Antibody variants against a cyanobacterial DUF2605 protein

The surface our antibody covers is mostly helical, a patch of aromatic and other nonpolar side chains with charged and polar ones among them. It belongs to a DUF2605 domain-containing protein from Cyanobacteriota.

Here is the target: MFSSDLPEPDLLKTVLLPLLEDFQYWFGRSRSLLESEEITFLSQDQQADLLARVCQAQQEVMAAQALFNATDGQVGVETAALMPWHQLVTECWQVGMRLRTEKSRS

And here is the starting antibody Fv: VH: EVQLVQSGAEVKKPGASVKVSCKASGYTLTDYNIHWVRQAPGQGLEWIGYINPKDGSTTYRRKFQGRVTMTADTSTSTVYMELSSLRSEDTAVYYCARDENILHIFAYWGQGTLVTVSS VL: DVQVTQSPSSLSASVGDRVTITCRSSQSVLNLYGFHQLSWYLHKPGKAPQLLIYEAKNRDSGVPDRFSGSGSGTDFTLTISSLQPEDFATYYCQQEVLFIITFGQGTKVEIK

The predicted pose of the binder on its target:
């Protein structure tokens, strides 16, 4: 979670910009998983919902990146947005892990 | 069955380029990233980079920036890795490998392509 | 860039021996979400590498129970509890940090 006590904008760029890049990376990989695999322990509706949430989150991170860059780091990201993004990446990763352990390799 | 089949061995002179192919079957090429890994004689495995065949985007290890180009041809289910300005140190077996989405693990590999660079 | 060091670089062992191989990263491979992007592979000359362990401790399908992985953060271990003739090979750890994949330099396990 980001501190409301953040130092000068250059130090904020050092922390926030890599974090936004990290979310984009993991949402991209989450999307690839959900678009390429049938997740056997989810209903079709559950998988479609998860994919929709990932796509929405990906767009939210992209918008945050664009705004942060356009304002030279003067507009940050609300800490309330970071928790749902973090939770969604974790959810998708756990889906991928479970799918691997349950899927036959033959 | 998922398979990655690579082009045959190559012998090249220093300064030349080589283009190795990796043909995918048993799945849809655009669903997974393809990585390239090489092993020089007496050395360990060395990651080169990957391509996302869906949009053509690539990520290369810094050491190979400027010398490597990866491309994909979805109509033939084939990815390519081209390495230019070859040196003797580039002599290696080159492998393609499929990234198993989100987990970043390689369960399916090509058979390997020996590239020999000799003067 | 992240550095990954395996030890030992080689070892001699007999069938039935317990073998331990370590992998040390210059940076923690535990990411912000609690995942370790660390895997172990077996590689024999003339063949493609074979995945053994993923996410530090999970055996891939078809991998015998004698293989186990452990560790966290920067230090990881592959253990072979009772070495078999088919286990003489070179072993590699693989990690991903900051979008870059790095293999350890390898550990060659040879017949004593």
């Amino acid at each position: 979670m980001f501190s409301s006590d953040l130092p000068e904008p250059d130090l904020l760029k050092t922390v926030l910009l890599p974090l936004l890049e990290d979310f984009q990376y993991w949402f991209g990989r989450s999307r690839s998983l959900l678009e390429s695999e049938e997740i056997t322990f989810l209903s079709q509706d559950q998988q479609a919902d998860l994919l929709a949430r990932v796509c929405q989150a990906q767009q939210e991170v992209m918008a945050a990146q664009a705004l942060f860059n356009a304002t030279d780091g003067q507009v940050g990201v609300e800490t309330a947005a970071l928790m749902p993004w973090h939770q969604l990446v974790t959810e998708c990763w756990q889906v991928g892990m479970r799918l691997r352990t349950e899927k036959s390799r033959s | 069955e998922v398979q990655l089949v690579q082009s045959g061995a190559e012998v090249k002179k220093p300064g030349a380029s080589v283009k190795v192919s990796c043909k995918a079957s048993g799945y849809t090429l655009t669903d997974y990233n393809i990585h390239w890994v090489r092993q020089a004689p007496g050395q360990g495995l060395e990651w080169i980079g990957y391509i996302n065949p869906k949009d053509g985007s690539t990520t290369y290890r810094r050491k190979f920036q400027g010398r490597v180009t990866m491309t994909a041809d979805t109509s033939t289910s084939t990815v390519y890795m081209e390495l230019s300005s070859l040196r003797s140190e580039d002599t290696a077996v080159y492998y393609c490998a499929r990234d198993e989405n989100i987990l970043h693990i390689f369960a399916y590999w090509g058979q390997g392509t020996l590239v020999t660079v000799s003067s | 860039d992240v550095q990954v060091t395996q030890s030992p670089s080689s070892l001699s062992a007999s069938v039935g021996d317990r073998v331990t191989i370590t992998c040390r990263s210059s940076q923690s491979v535990l990411n912000l979400y609690g995942f370790h992007q660390l895997s172990w592979y077996l590689h024999k000359p003339g063949k493609a590498p074979q995945l053994l362990i993923y996410e530090a401790k999970n055996r891939d399908s078809g991998v015998p129970d004698r293989f186990s992985g452990s560790g966290s953060g920067t230090d990881f271990t592959l253990t072979i509890s009772s070495l078999q003739p088919e286990d003489f090979a070179t072993y590699y750890c693989q990690q991903e940090v900051l979008f870059i994949i790095t293999f350890g330099q390898g550990t060659k396990v040879e017949i004593k």

Binder residues are marked HC or LC, for heavy or light chain, and numbered sequentially along each chain. Every structure and binding outcome here is a computer prediction, not a measurement. We compare each mutant with the parent sequence, meaning the best design so far.

We begin with E to N at HC position 100, where the glutamate forms a salt bridge with target R100. In the prediction, this swap appears to compromise binding severely. The binder cannot be placed reliably, probably because a neutral amide cannot replace the charge pairing.

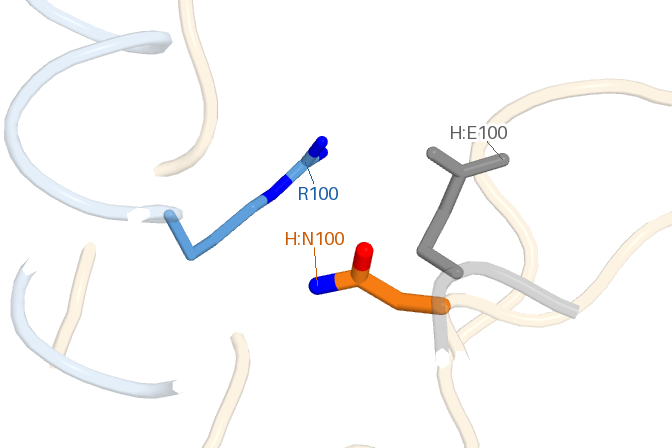
E to N at HC position 100 beside target R100, with the old side chain gray, the new one orange and the target blue. These views use one predicted model apiece and draw its polar contacts as dashes; some don't hold up in repeat predictions, and the text doesn't count them.

Next come N to F at LC position 31, which grazes target W26, and F to I at LC position 99, which rests against target Y25. With these swaps, the predicted hold loosens. LC F31 finds no lasting partner, while LC I99 touches target E21, D22 and Y25. Elsewhere, HC D99 loses its salt bridge to target R29 and HC N101 its hydrogen bond to target S36, which may explain the cost.

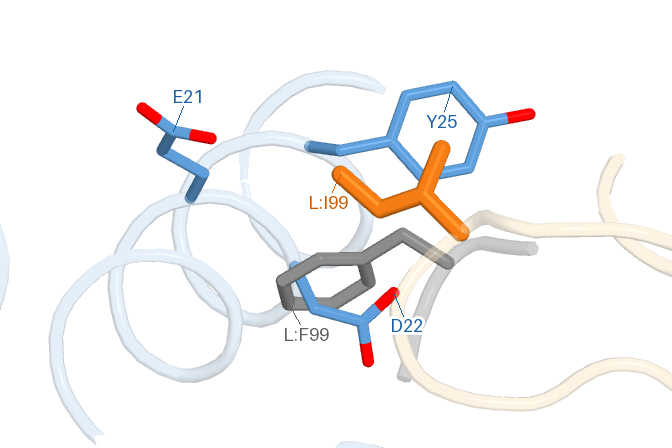
F to I at LC position 99, with target E21, D22 and Y25.

Now take Y to S at LC position 33. The tyrosine hydrogen-bonds to target D22 and nestles among target F23, W26, H86 and V89. The computed verdict is a large loss. No dependable complex emerges; serine is presumably too small to fill that space.

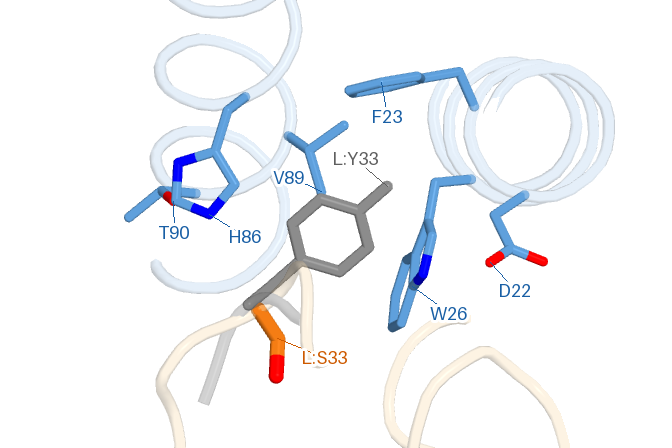
Y to S at LC position 33, among target D22, F23, W26, H86 and V89.

We pair N to H at HC position 101 with D to A at LC position 60. The asparagine contacts target S32, L33 and S36, and the aspartate forms a salt bridge with target R100. As modelled, the pair appears neutral. The binder sits differently, with HC H101 on target D22 and W26 and the LC bridge gone, so neither swap is easy to judge.

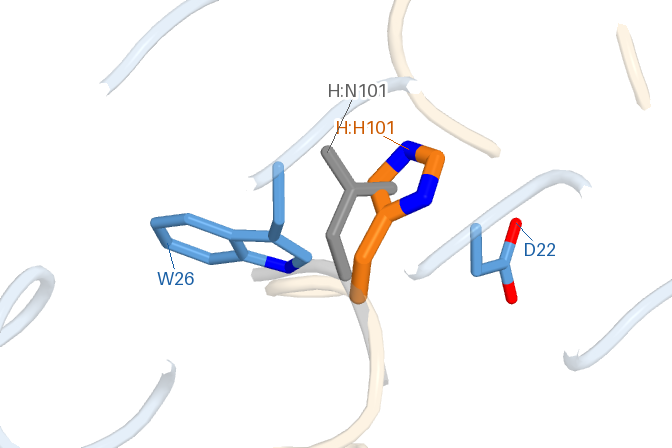
N to H at HC position 101, with target D22 and W26.

Consider F to V at LC position 35, whose ring lies against target W93. With valine, the predicted hold loosens sharply. The binder's placement becomes uncertain, suggesting that a short, branched side chain cannot cover the tryptophan as a ring does.

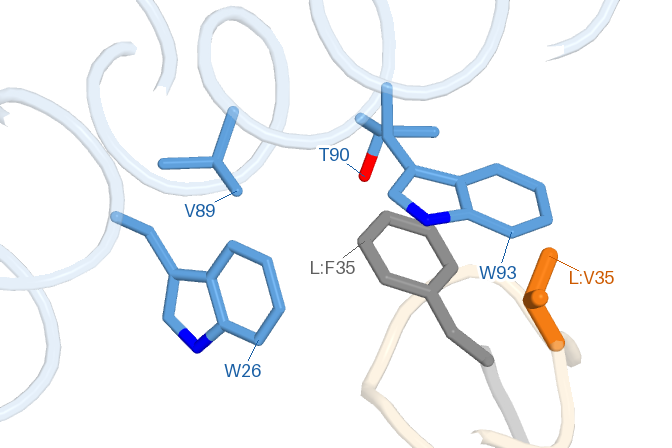
F to V at LC position 35, near target W26 and W93.

This mutant combines I to L at HC position 105, which leans on target R100, with Y to H at LC position 33, the ring bonded to target D22. The predicted verdict is neutral. HC L105 only brushes target R100, while LC H33 keeps the tyrosine's neighbours and hydrogen-bonds to target D22 and H86. A polar ring seems an adequate substitute.

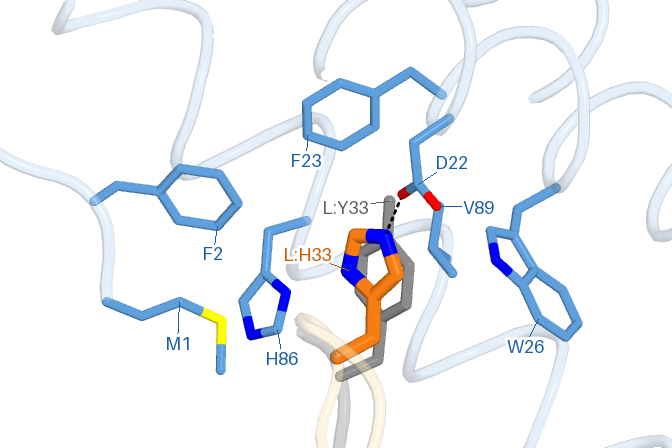
Y to H at LC position 33, with target D22, W26 and H86.

Back at the phenylalanine on target W93, we have F to Y at LC position 35. In the prediction, this appears to boost binding, and the mutant becomes the parent sequence. Tyrosine keeps target W93 and also reaches M97, so it likely helps by extending the ring's coverage.

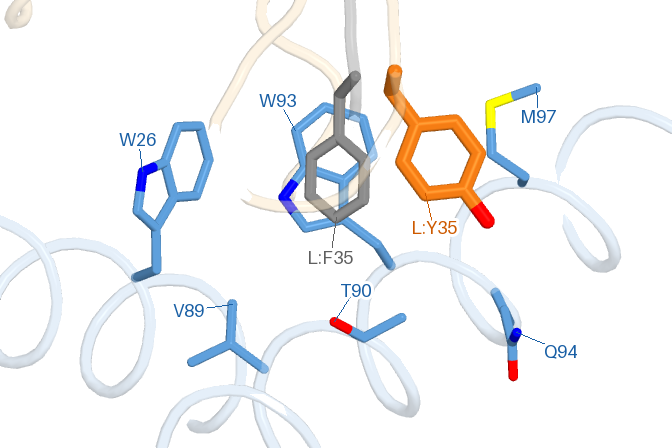
F to Y at LC position 35, with target W93 and M97.

Then comes Y to D at LC position 35, replacing that contact with target W93 and M97. The modelled hold loosens greatly. No clear docking remains, plausibly because a small, charged group suits these nonpolar neighbours poorly.

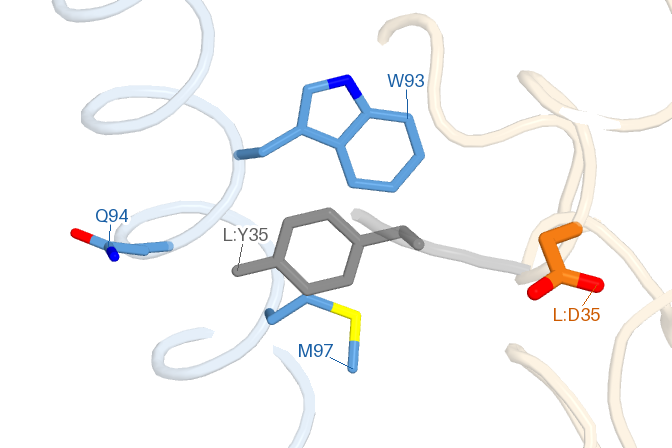
Y to D at LC position 35, with target W93, Q94 and M97.

Now we combine Y to T at HC position 50, which skims target Y25, and Y to F at LC position 33, whose hydroxyl can bond to target D22. The computed verdict is a large loss, with no trustworthy arrangement. Losing that hydrogen bond is a plausible cause, though the HC swap may contribute.

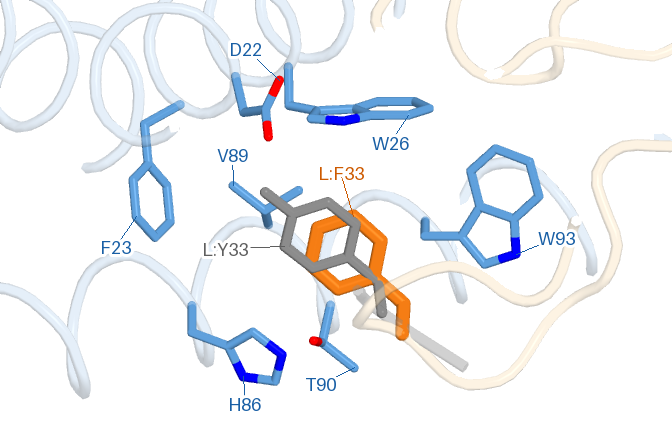
Y to F at LC position 33, with target D22, W26 and H86.

Next is L to R at LC position 32, where leucine makes only a backbone hydrogen bond to target H86. As modelled, the swap appears to boost binding, and it joins the parent sequence. Arginine keeps that bond, lies against target L19 and forms a salt bridge with target D22. Its reach and charge probably explain the gain.

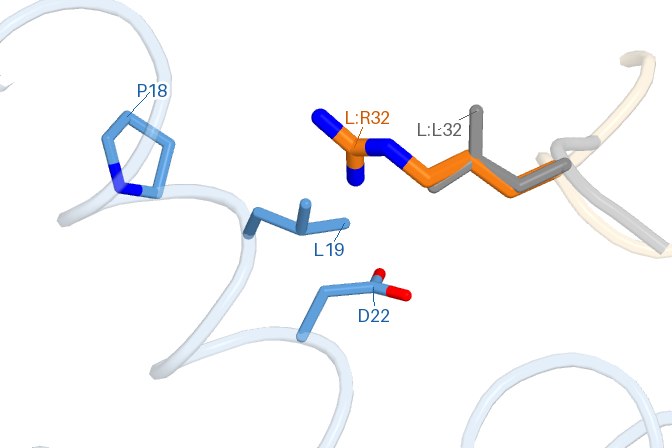
L to R at LC position 32, with target P18, L19 and D22.

Take Y to F at LC position 35 together with E to R at LC position 55. Both old residues touch target M97, and the tyrosine also touches target W93. The predicted hold loosens drastically, leaving no reliable structure. Phenylalanine was workable earlier, so suspicion falls on the arginine, perhaps repelled by target R100, though it is not tested alone.

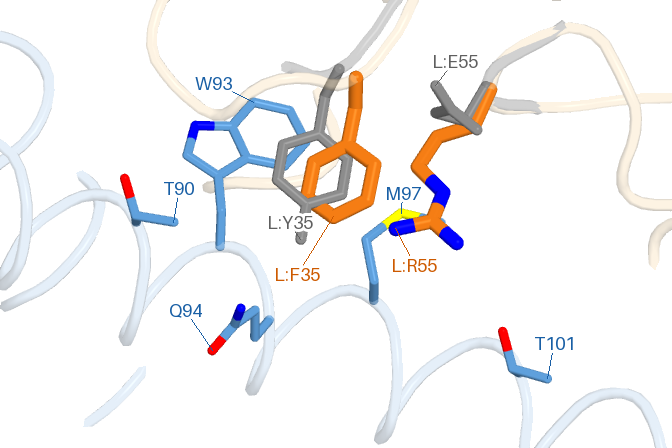
Y to F at LC position 35 and E to R at LC position 55, near target W93 and M97.

We turn to H to I at HC position 104, which hydrogen-bonds to target Y25 and sits against target Y25, W26 and R29. The predicted verdict is neutral, so the parent sequence stays. Isoleucine loses the bond but keeps the packing, and HC N101 adds a backbone hydrogen bond to target R29, which may compensate.

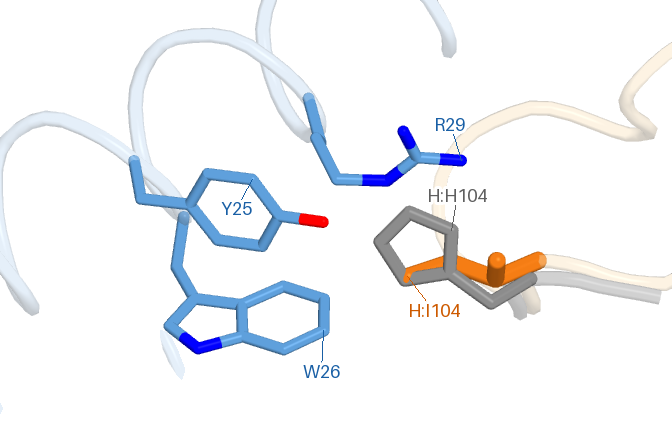
H to I at HC position 104, with target Y25, W26 and R29.

Here we have Q to P at LC position 37, which contacts target W26 and W93, and F to H at LC position 99, against target Y25. In the prediction, the pair appears to boost binding, and both enter the parent sequence. Proline hardly reaches the target, but histidine keeps target Y25 and hydrogen-bonds to target D22. LC E96 also meets target W26, and HC L103 meets target G96. The new bond may help, but we cannot credit either swap alone.

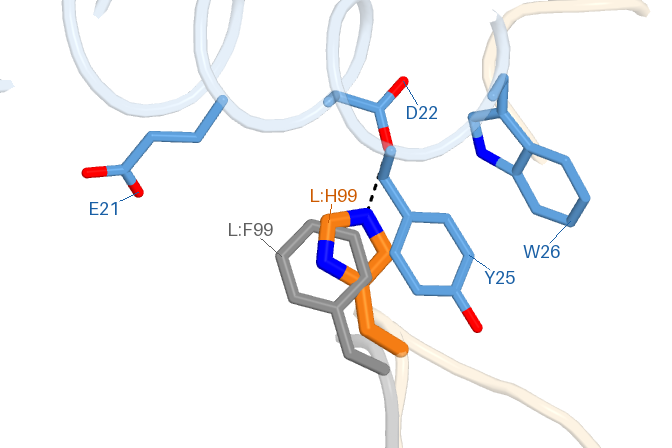
F to H at LC position 99, with target D22, Y25 and W26.

Now try N to S at HC position 101, which touches target S32 and L33 and hydrogen-bonds to target S36. The predicted hold is essentially unchanged, and asparagine stays. Serine retains target L33 and makes a backbone hydrogen bond to target R29, apparently an even trade.

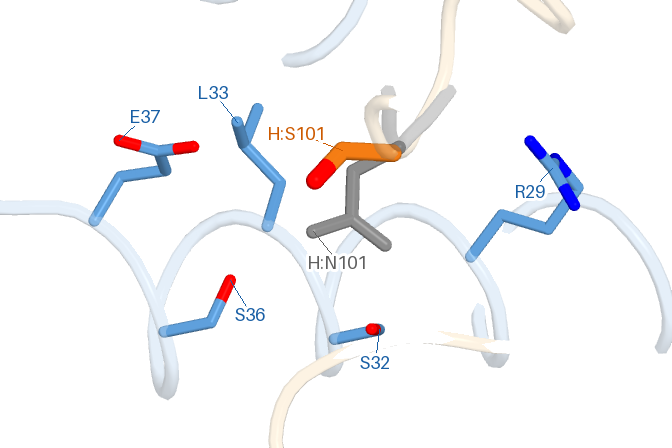
N to S at HC position 101, with target R29, L33 and S36.

Another mutant joins N to E at LC position 31, which grazes target W26 and W93, with Y to L at LC position 33, bonded to target D22 amid aromatic neighbours. The computed verdict is a large loss. No convincing complex forms. Leucine lacks both ring and hydroxyl, and glutamate adds a charge, so either could be responsible.

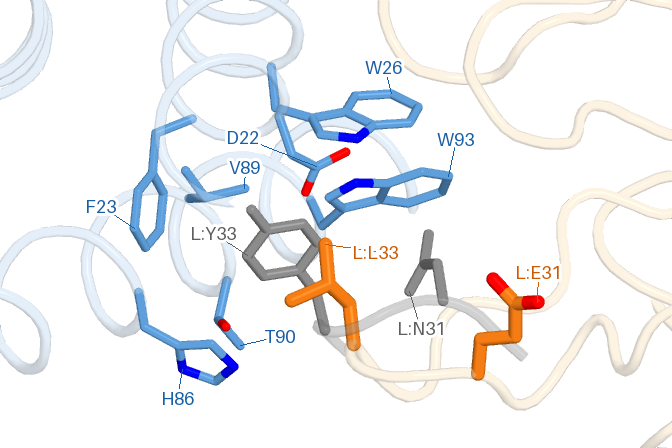
N to E at LC position 31 and Y to L at LC position 33, with target D22, W26 and W93.

The best design overall carries L to R at position 32, F to Y at position 35, Q to P at position 37 and F to H at position 99, all on LC. It is predicted to bind far better than the start.

Its sequence is: VH: EVQLVQSGAEVKKPGASVKVSCKASGYTLTDYNIHWVRQAPGQGLEWIGYINPKDGSTTYRRKFQGRVTMTADTSTSTVYMELSSLRSEDTAVYYCARDENILHIFAYWGQGTLVTVSS VL: DVQVTQSPSSLSASVGDRVTITCRSSQSVLNRYGYHPLSWYLHKPGKAPQLLIYEAKNRDSGVPDRFSGSGSGTDFTLTISSLQPEDFATYYCQQEVLHIITFGQGTKVEIK

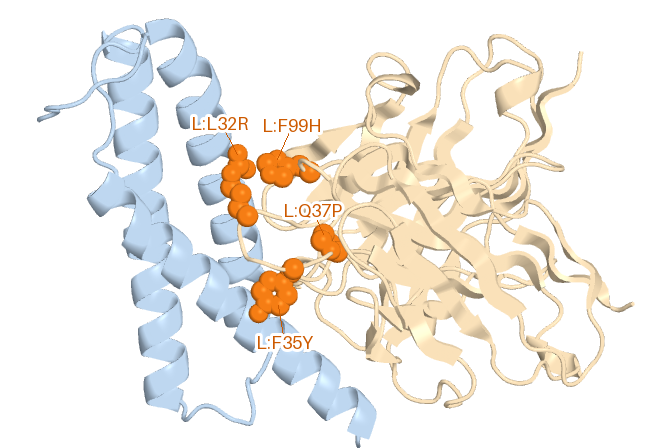
The final complex, with the target pale blue, the binder pale orange and the side chains that differ from the start as orange spheres.

So what does this target want? The predictions favor a ring that can donate a hydrogen bond at LC position 33, and tyrosine at LC position 35 against target W93 and M97. Around target D22 they favor arginine at LC position 32 and histidine at LC position 99, the latter tested only alongside LC P37. On HC, they favor an acid at position 100 facing target R100, while the unvaried HC I102 and L103 supply nonpolar packing. HC positions 101 and 104 allow some freedom.

The predictions argue against removing that acid, against small or nonaromatic side chains at LC positions 33 and 35, and, less certainly, against a positive charge at LC position 55.